# Mutating a nanobody against FlhE

The target is the flagellar protein FlhE from Kushneria.

Target sequence: MNACRSVGARSRGGLRQVTLVLLSLLPWSSVSAAVGGAWVGDGQVPVLRHAGHDYQLTLTPPATLPASRVGTVSWRYELSPLNTHLQTVLCHRQRCLPLSAVRGQTQSFADQPVGGMWTFHFIMPGEGQRLSPVMQGKSLQLIVNYLLSE

Starting nanobody, numbered sequentially rather than by an antibody scheme: QVQLVESGGGLVQTGDSLRLSCAASGRTFSNYNMGWFRQAPGKERELVAAIFANGLITYYADFAKGRFTISRDNAKNMLYLRMSSLKPEDTAVYYCAAARITQNPSYPENYDYWGQGTQVTVSS

Predicted structure:
């Protein structure tokens, strides 16, 4: 019935319709379709040379994204050699998530505004000693799914 | 809940060093990101330094970089702030604070638990 009110969104096009749907009708709904999208950030994991040092990679969403809210976030990164003591944390705005694997997905950032930087922290525990071997950083990808709402 | 109690404040001279301590009790300390704040008379409370639950990732306010060091000992439920090269403008009440592990500790609004504060006074 209603329609759809703006429902968050302005209809596109020259012709409008609403019609054909008798049942509803009668007194319905809260119909506002959530429209979504995704952006993809690519980068390179820094070379990790010393234990105890916080190595960072920052990814910035495109400036042209519409105002929207984060949904599911997926990541993947590579470095060599792998080490199970590596501590990795992903931060966006007011939230941070310790990452337990080189790839995964999360809802931990859901409902945060989409704008703003995403920062990966890579750190090997220790007191500043040189890593042997040095950890070579390779590709990293972040996928941020988002919802345009109301 | 977590309870936080600061200690180690006092009166010192310009150029001195001082170590503040914060003892945490209650919930598991290792589930919190931690921060030190300060408030001088007539000023707003400001973040001095923050440290993640893992003890490895830190943030410092510009005035603290190179002079202050935040650290934590999760086995003892202790947070520390070592302050060196102290100046009269460092005079303030210093507060220990805790944020949940999923909250970025560089954001002051993320801190849910606060100590009562310890006074640091630096004479010229």
């Amino acid at each position: 019935m209603n329609a759809c009110r703006s429902v968050g969104a302005r209809s596109r096009g020259g012709l409008r319709q609403v019609t054909l749907v008798l049942l509803s009708l009668l007194p319905w709904s809260s119909v506002s379709a959530a429209v979504g999208g995704a952006w993809v950030g690519d980068g390179q994991v820094p070379v990790l040379r010393h234990a105890g040092h916080d190595y960072q990679l920052t990814l910035t969403p495109p400036a042209t994204l519409p105002a929207s809210r984060v949904g599911t976030v997926s990541w993947r990164y590579e470095l060599s050699p792998l080490n199970t003591h590596l501590q990795t944390v992903l931060c966006h705005r007011q939230r941070c998530l310790p990452l337990s694997a080189v790839r995964g997905q999360t809802q931990s950032f859901a409902d945060q505004p989409v704008g703003g930087m995403w920062t990966f922290h890579f750190i090997m525990p220790g007191e500043g000693q040189r890593l042997s071997p040095v950890m070579q950083g390779k590709s990293l990808q972040l996928i941020v799914n988002y919802l345009l709402s109301e | 809940q977590v309870q936080l109690v600061e200690s180690g404040g006092g009166l010192v001279q310009t150029g001195d060093s001082l170590r503040l301590s914060c003892a945490a009790s209650g919930r598991t300390f290792s589930n919190y990101n931690m921060g030190w704040f300060r408030q001088a008379p007539g000023k707003e409370r400001e973040l001095v330094a923050a440290i993640f639950a893992n003890g490895l990732i830190t943030y410092y306010a510009d005035f603290a970089k190179g002079r202050f060091t935040i650290s934590r000992d999760n086995a003892k439920n202790m947070l520390y702030l070592r302050m060196s090269s102290l100046k009269p403008e460092d005079t303030a009440v210093y507060y220990c604070a805790a944020a949940r592990i999923t909250q970025n500790p560089s954001y002051p609004e993320n801190y849910d638990y606060w100590g009562q504060g310890t006074q640091v006074t630096v004479s010229s």

All structures and outcomes here are computed predictions, with nothing measured in a lab.

1. The verdict on Tyr59Trp, in the binder's CDR2, is improved predicted binding. Neither ring makes a steady contact with the target, but the binder's Phe52 trades its contact with target Cys91 for one with Pro98. The benefit may therefore be indirect, with the larger indole changing how Phe52 sits. Trp59 is carried forward, and this design becomes the parent for the next round.

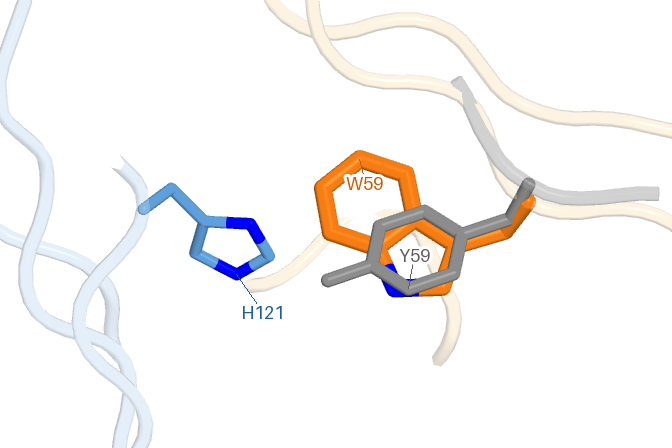
Tyr59Trp is shown with the old side chain in gray, the new one in orange and target His121 in blue. Here and below, any dashes link polar atoms that lie close in one sampled model; the text counts only contacts that most of the models share.

2. Phe52Tyr, also in CDR2, leaves the binder's predicted hold looser than the parent's. Phenylalanine lies against target Val89, Cys96 and Pro98, whereas tyrosine keeps only Val89, and the binder's Ile101 also loses touch with Pro98. The added hydroxyl probably fits poorly in this nonpolar patch and displaces the ring. Phe52 stays.

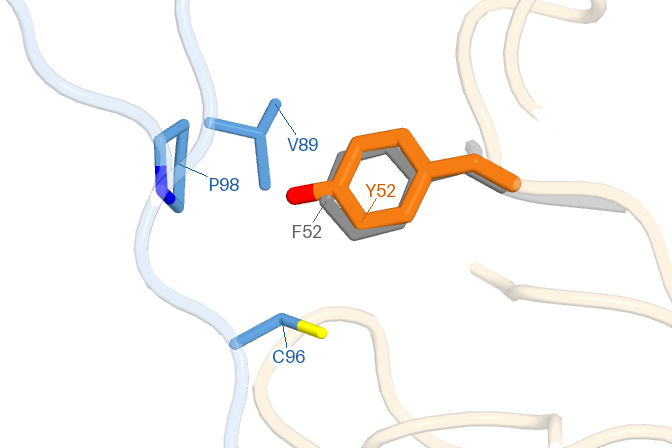
Phe52Tyr is shown with target Val89, Cys96 and Pro98.

3. The outcome of Leu56Phe in CDR2 is a large gain in predicted binding. Leucine touches target Gln87, Ile123 and Pro125; phenylalanine keeps Ile123 and Pro125 and reaches Gly52 in place of Gln87. Glycine has no side chain to shield its backbone, so a broad, flat ring plausibly covers this surface better than a branched chain does. The parent now carries both Phe56 and Trp59.

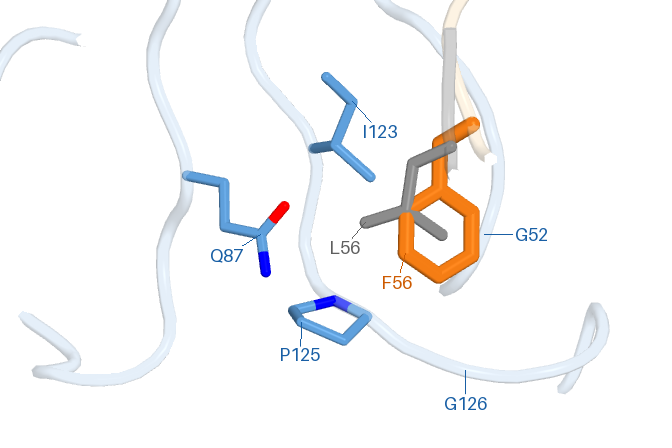
Leu56Phe appears among target Gly52, Gln87, Ile123, Pro125 and Gly126.

4. In the Phe52Leu mutant, modelled binding is greatly diminished. Leucine holds on to target Val89 but gives up Cys96 and Pro98, and the binder's Ile101 again parts from Pro98. Binder Trp59 settles against target Cys91 without making up the loss. Being hydrophobic is apparently not enough here without the shape of the phenyl ring, so the parent keeps Phe52.

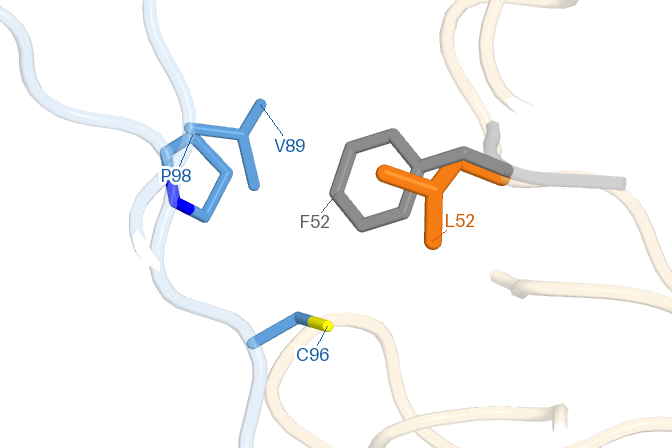
Phe52Leu is drawn beside target Val89, Cys96 and Pro98.

5. For Ile101Trp in CDR3, the verdict is much worse predicted binding. Isoleucine rests against target Pro98, while the tryptophan variant cannot be placed reliably on the target. The indole may be too bulky for a spot shared with the binder's Phe52, though there are no new contacts to check that against. Ile101 is retained.

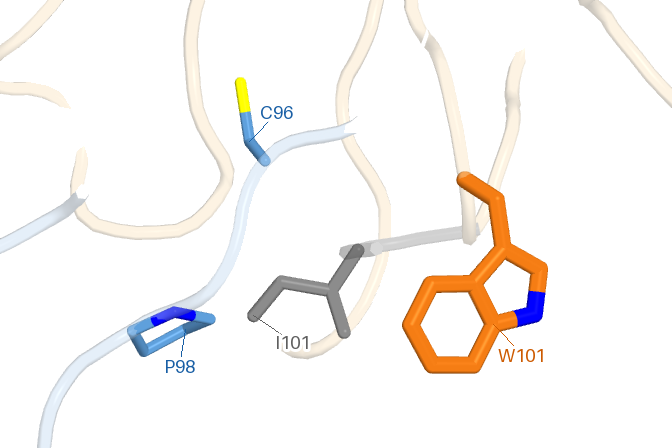
Ile101Trp is laid onto the parent's pose, with target Cys96 and Pro98.

6. Tyr107Ser, further along CDR3, leaves the expected hold far looser than the parent's. Tyrosine lies against Arg93 and Gln94 in a target loop, and with serine no dependable binding arrangement emerges. Serine keeps a hydroxyl but has none of the ring's reach or surface, which is the likely problem. The mutation is dropped.

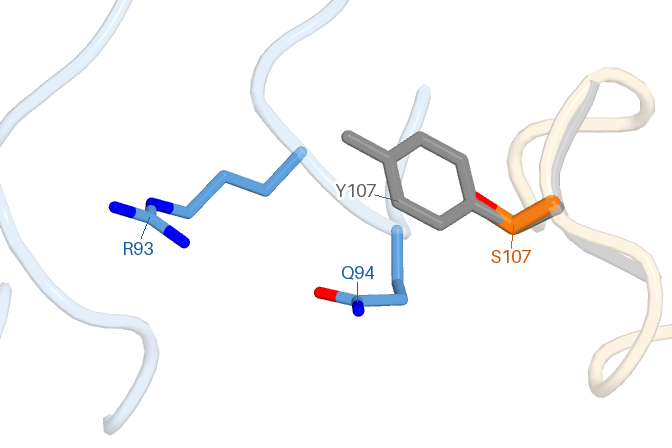
Tyr107Ser is overlaid on the parent's pose beside target Arg93 and Gln94.

7. The outcome of Trp59Tyr, which undoes the first mutation with Phe56 now present, is a loss of predicted binding. Tryptophan only grazes target Cys91, and tyrosine has no lasting contact. The binder's Phe52 switches back from target Pro98 to Cys91, mirroring round 1 and supporting the idea that Trp59 works indirectly. Trp59 stays.

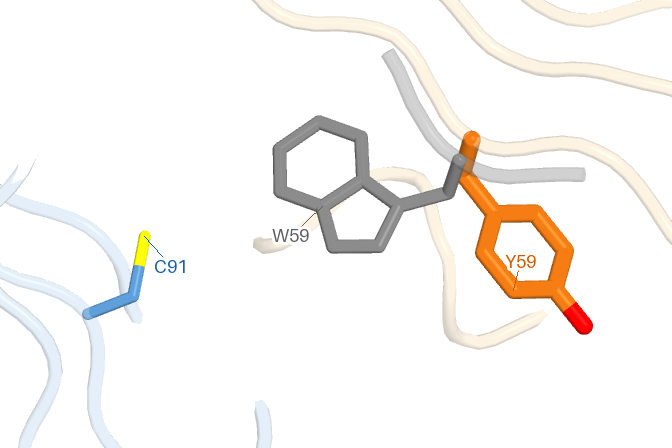
Trp59Tyr is shown next to target Cys91.

8. With Phe52Pro, computed binding is sharply diminished. The parent's ring spans target Val89, Cys96 and Pro98, but the proline variant has no trustworthy placement. Proline removes the aromatic surface and also restricts the backbone, and either could be responsible. The parent is unchanged.

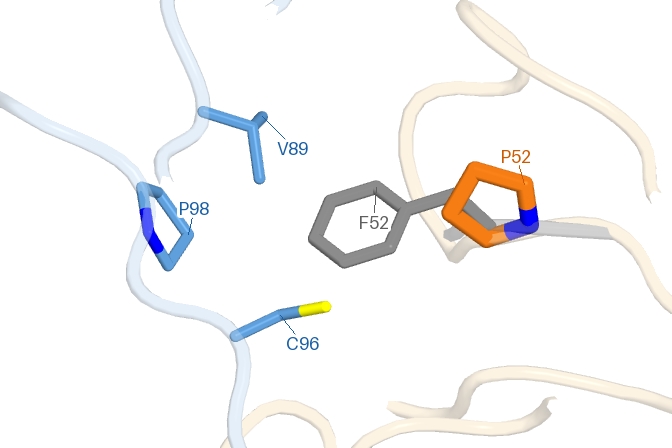
Phe52Pro is superimposed on the parent's pose with target Val89, Cys96 and Pro98.

9. The verdict on Asn104Lys in CDR3 is worse predicted binding. Like asparagine, lysine lies along target Gln94, Arg95 and Cys96 and makes a backbone-to-backbone hydrogen bond with Gln94. What disappears is the hydrogen bond to the backbone of target Arg93. Asparagine's short amide seems to be positioned for that bond in a way that a long, flexible amine is not. Asn104 is kept.

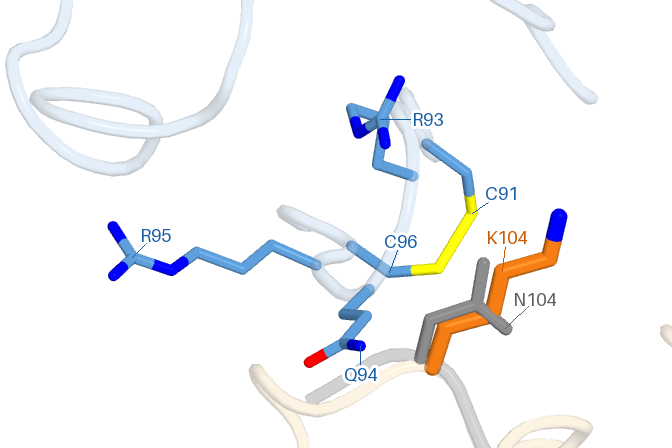
Asn104Lys is shown with target Cys91, Arg93, Gln94, Arg95 and Cys96.

10. Tyr107Val leaves the modelled hold much looser than the parent's. Valine still touches target Gln94 but no longer reaches Arg93. Elsewhere, binder Glu109 loses its hydrogen bond to Gln94, and binder Phe52 slips from target Pro98 to Cys91. A short side chain here appears to unsettle the wider interface, and Tyr107 remains.

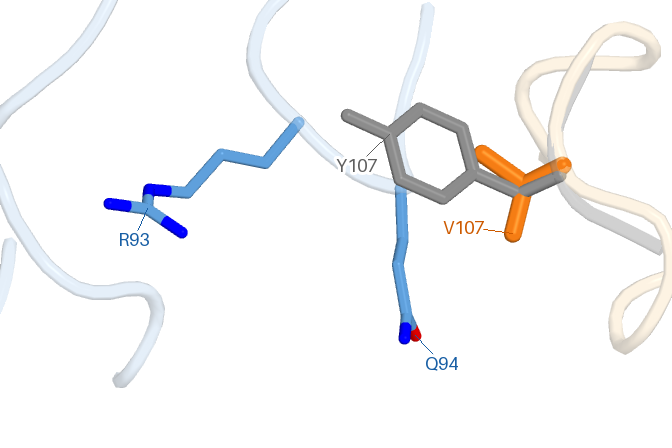
Tyr107Val is drawn with target Arg93 and Gln94.

11. The outcome of Phe56Asp is a large loss of predicted binding. Aspartate keeps target Ile123 but loses Gly52 and Pro125. The binder's Asn54 picks up a contact with target Gln87, while its Phe52 again moves from target Pro98 to Cys91. A small carboxylate covers less surface and is probably costly to strip of water in this largely nonpolar spot. Phe56 stays.

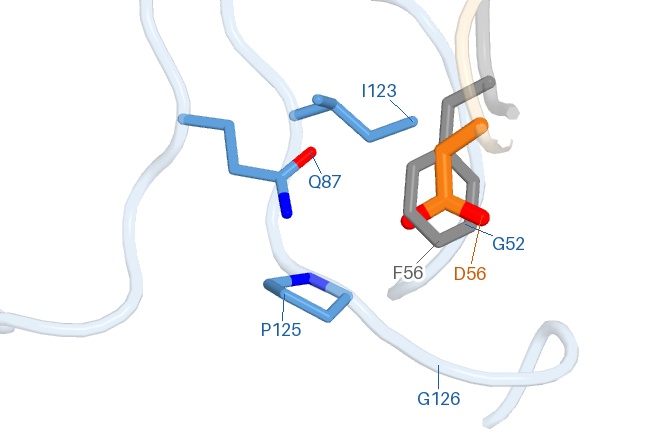
Phe56Asp appears among target Gly52, Gln87, Ile123, Pro125 and Gly126.

12. In the Asn104Leu mutant, expected binding is greatly diminished. Asparagine hydrogen bonds to the target backbone at Arg93 and Gln94, whereas the leucine variant yields no reliable complex. Leucine is similar in size, but its side chain cannot form hydrogen bonds, which suggests that polarity matters here. The parent keeps Asn104.

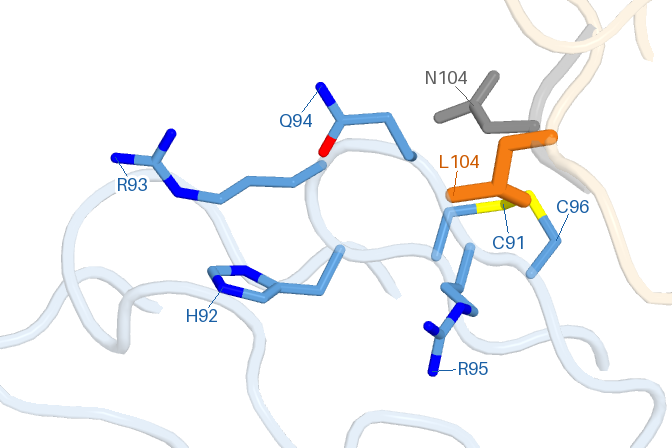
Asn104Leu is laid onto the parent's pose with target Cys91, His92, Arg93, Gln94, Arg95 and Cys96.

13. For Tyr107Asp, the verdict is far worse predicted binding. You might expect a salt bridge with target Arg93, which the tyrosine touches along with Gln94, but the variant finds no convincing position on the target. Opposite charge apparently cannot stand in for the ring's reach, and the mutation is discarded.

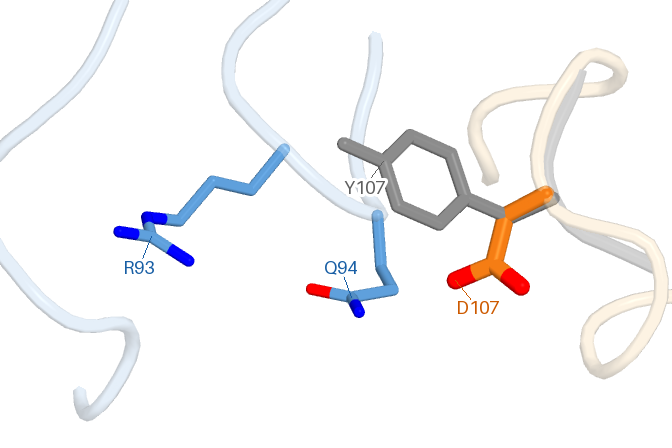
Tyr107Asp is overlaid on the parent's pose next to target Arg93 and Gln94.

14. Tyr107Arg leaves the predicted hold looser than the parent's. Arginine preserves the contacts with target Arg93 and Gln94, and its length may be why it costs less than serine, valine or aspartate. The contacts do not explain the remaining loss, though flexibility or repulsion from Arg93 could contribute. Tyr107 stays.

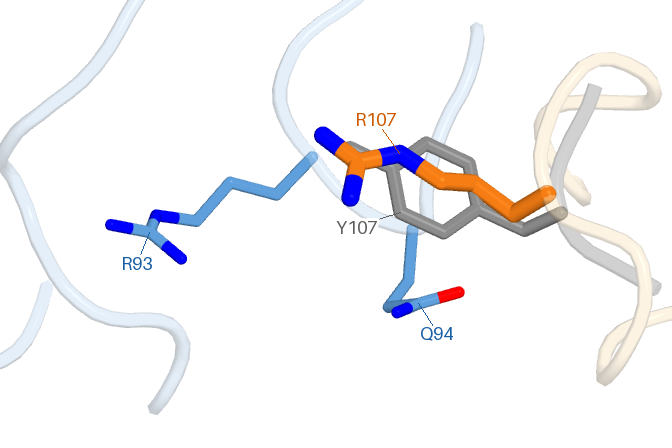
Tyr107Arg is shown beside target Arg93 and Gln94.

15. The outcome of Tyr107Pro is a large loss of computed binding. Where tyrosine leans on target Arg93 and Gln94, proline leaves the binder's placement uncertain. This fits the other short replacements, and proline may also distort CDR3. The parent is unchanged.

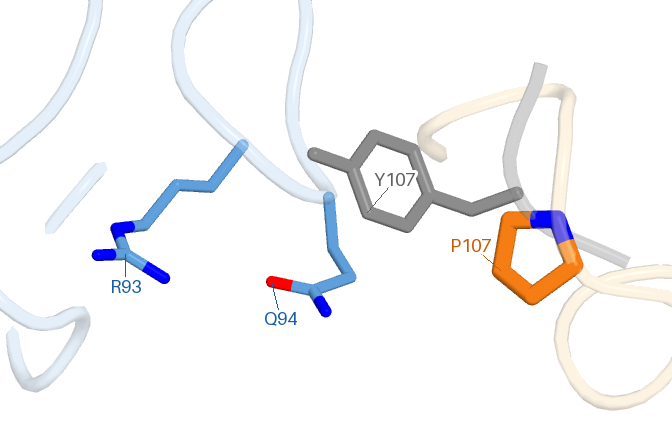
Tyr107Pro is superimposed on the parent's pose with target Arg93 and Gln94.

16. With Phe56His, predicted binding is diminished. Histidine keeps target Gly52 and Ile123 and even adds a hydrogen bond to the Gly52 backbone, but it loses Pro125. Its ring probably explains why it fares better than aspartate, yet the new bond does not seem to repay the lost nonpolar contact. Phe56 is retained.

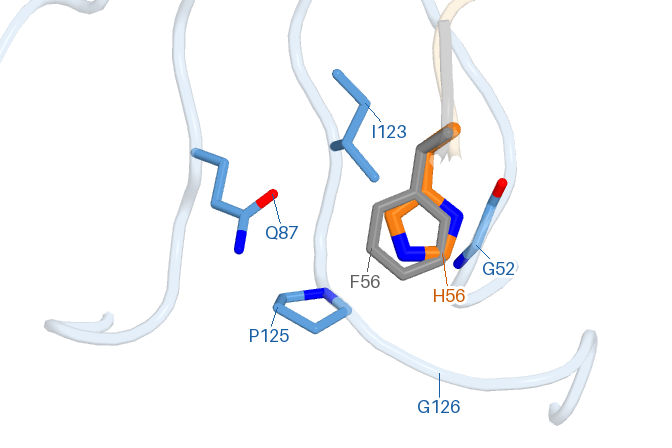
Phe56His is drawn among target Gly52, Gln87, Ile123, Pro125 and Gly126.

17. The verdict on Thr102Val in CDR3 is much worse modelled binding. Threonine's backbone hydrogen bonds to that of target Cys96, and the valine variant has no well-defined bound position. Valine could in principle make the same bond, so the contacts do not explain this result. The threonine hydroxyl may help shape the loop, and Thr102 stays.

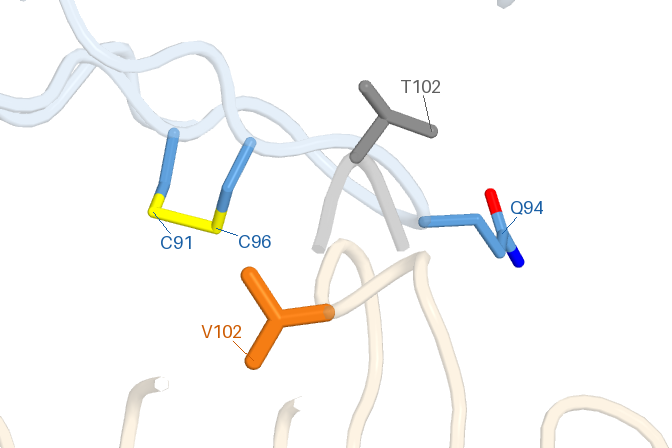
Thr102Val is laid onto the parent's pose with target Cys91, Gln94 and Cys96.

The best design overall is the one from round 3, carrying Leu56Phe and Tyr59Trp. It is predicted to bind far better than the starting nanobody, and its interface is modelled with confidence.

Final sequence: QVQLVESGGGLVQTGDSLRLSCAASGRTFSNYNMGWFRQAPGKERELVAAIFANGFITWYADFAKGRFTISRDNAKNMLYLRMSSLKPEDTAVYYCAAARITQNPSYPENYDYWGQGTQVTVSS

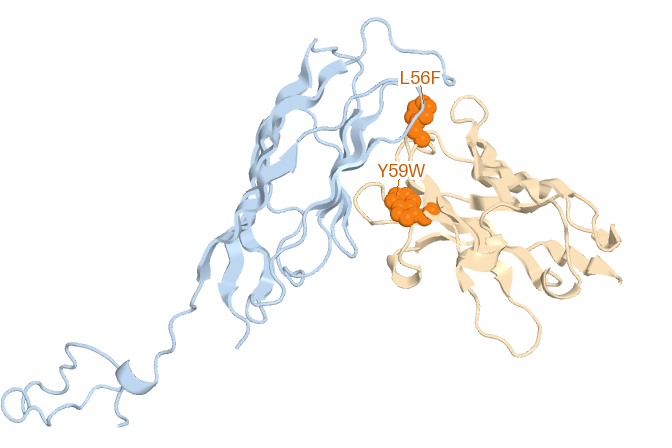
The whole final complex has the target in pale blue and the binder in pale orange, with the side chains from Leu56Phe and Tyr59Trp as orange spheres.

Against FlhE, the predictions favor nonpolar aromatic rings in CDR2. Binder Phe52 covers target Val89, Cys96 and Pro98, and binder Phe56 covers target Gly52, Ile123 and Pro125. Phenylalanine beats every alternative tried at both positions, and tryptophan is preferred to tyrosine at binder position 59, perhaps for how it seats Phe52. Binder Ile57 also touches target Val89, His121 and Ile123, and binder Asn54 hydrogen bonds to target Gln87, though no mutation tests either.

In CDR3, they favor a close match to the target stretch from Arg93 to Cys96, much of it through the backbone. The binder does best with threonine at 102, a short amide at 104, the long aromatic side chain of tyrosine at 107, and a modestly sized isoleucine at 101 against target Pro98. Its Glu109 and Asn110, both untested, add hydrogen bonds to target Gln94.

The binder changes that the predictions argue against are smaller polar or charged residues at 56, adding a hydroxyl or losing the phenyl ring at 52, tryptophan's bulk at 101, nonpolar lookalikes at 102 and 104, positive charges at 104 and 107, and short side chains at 107.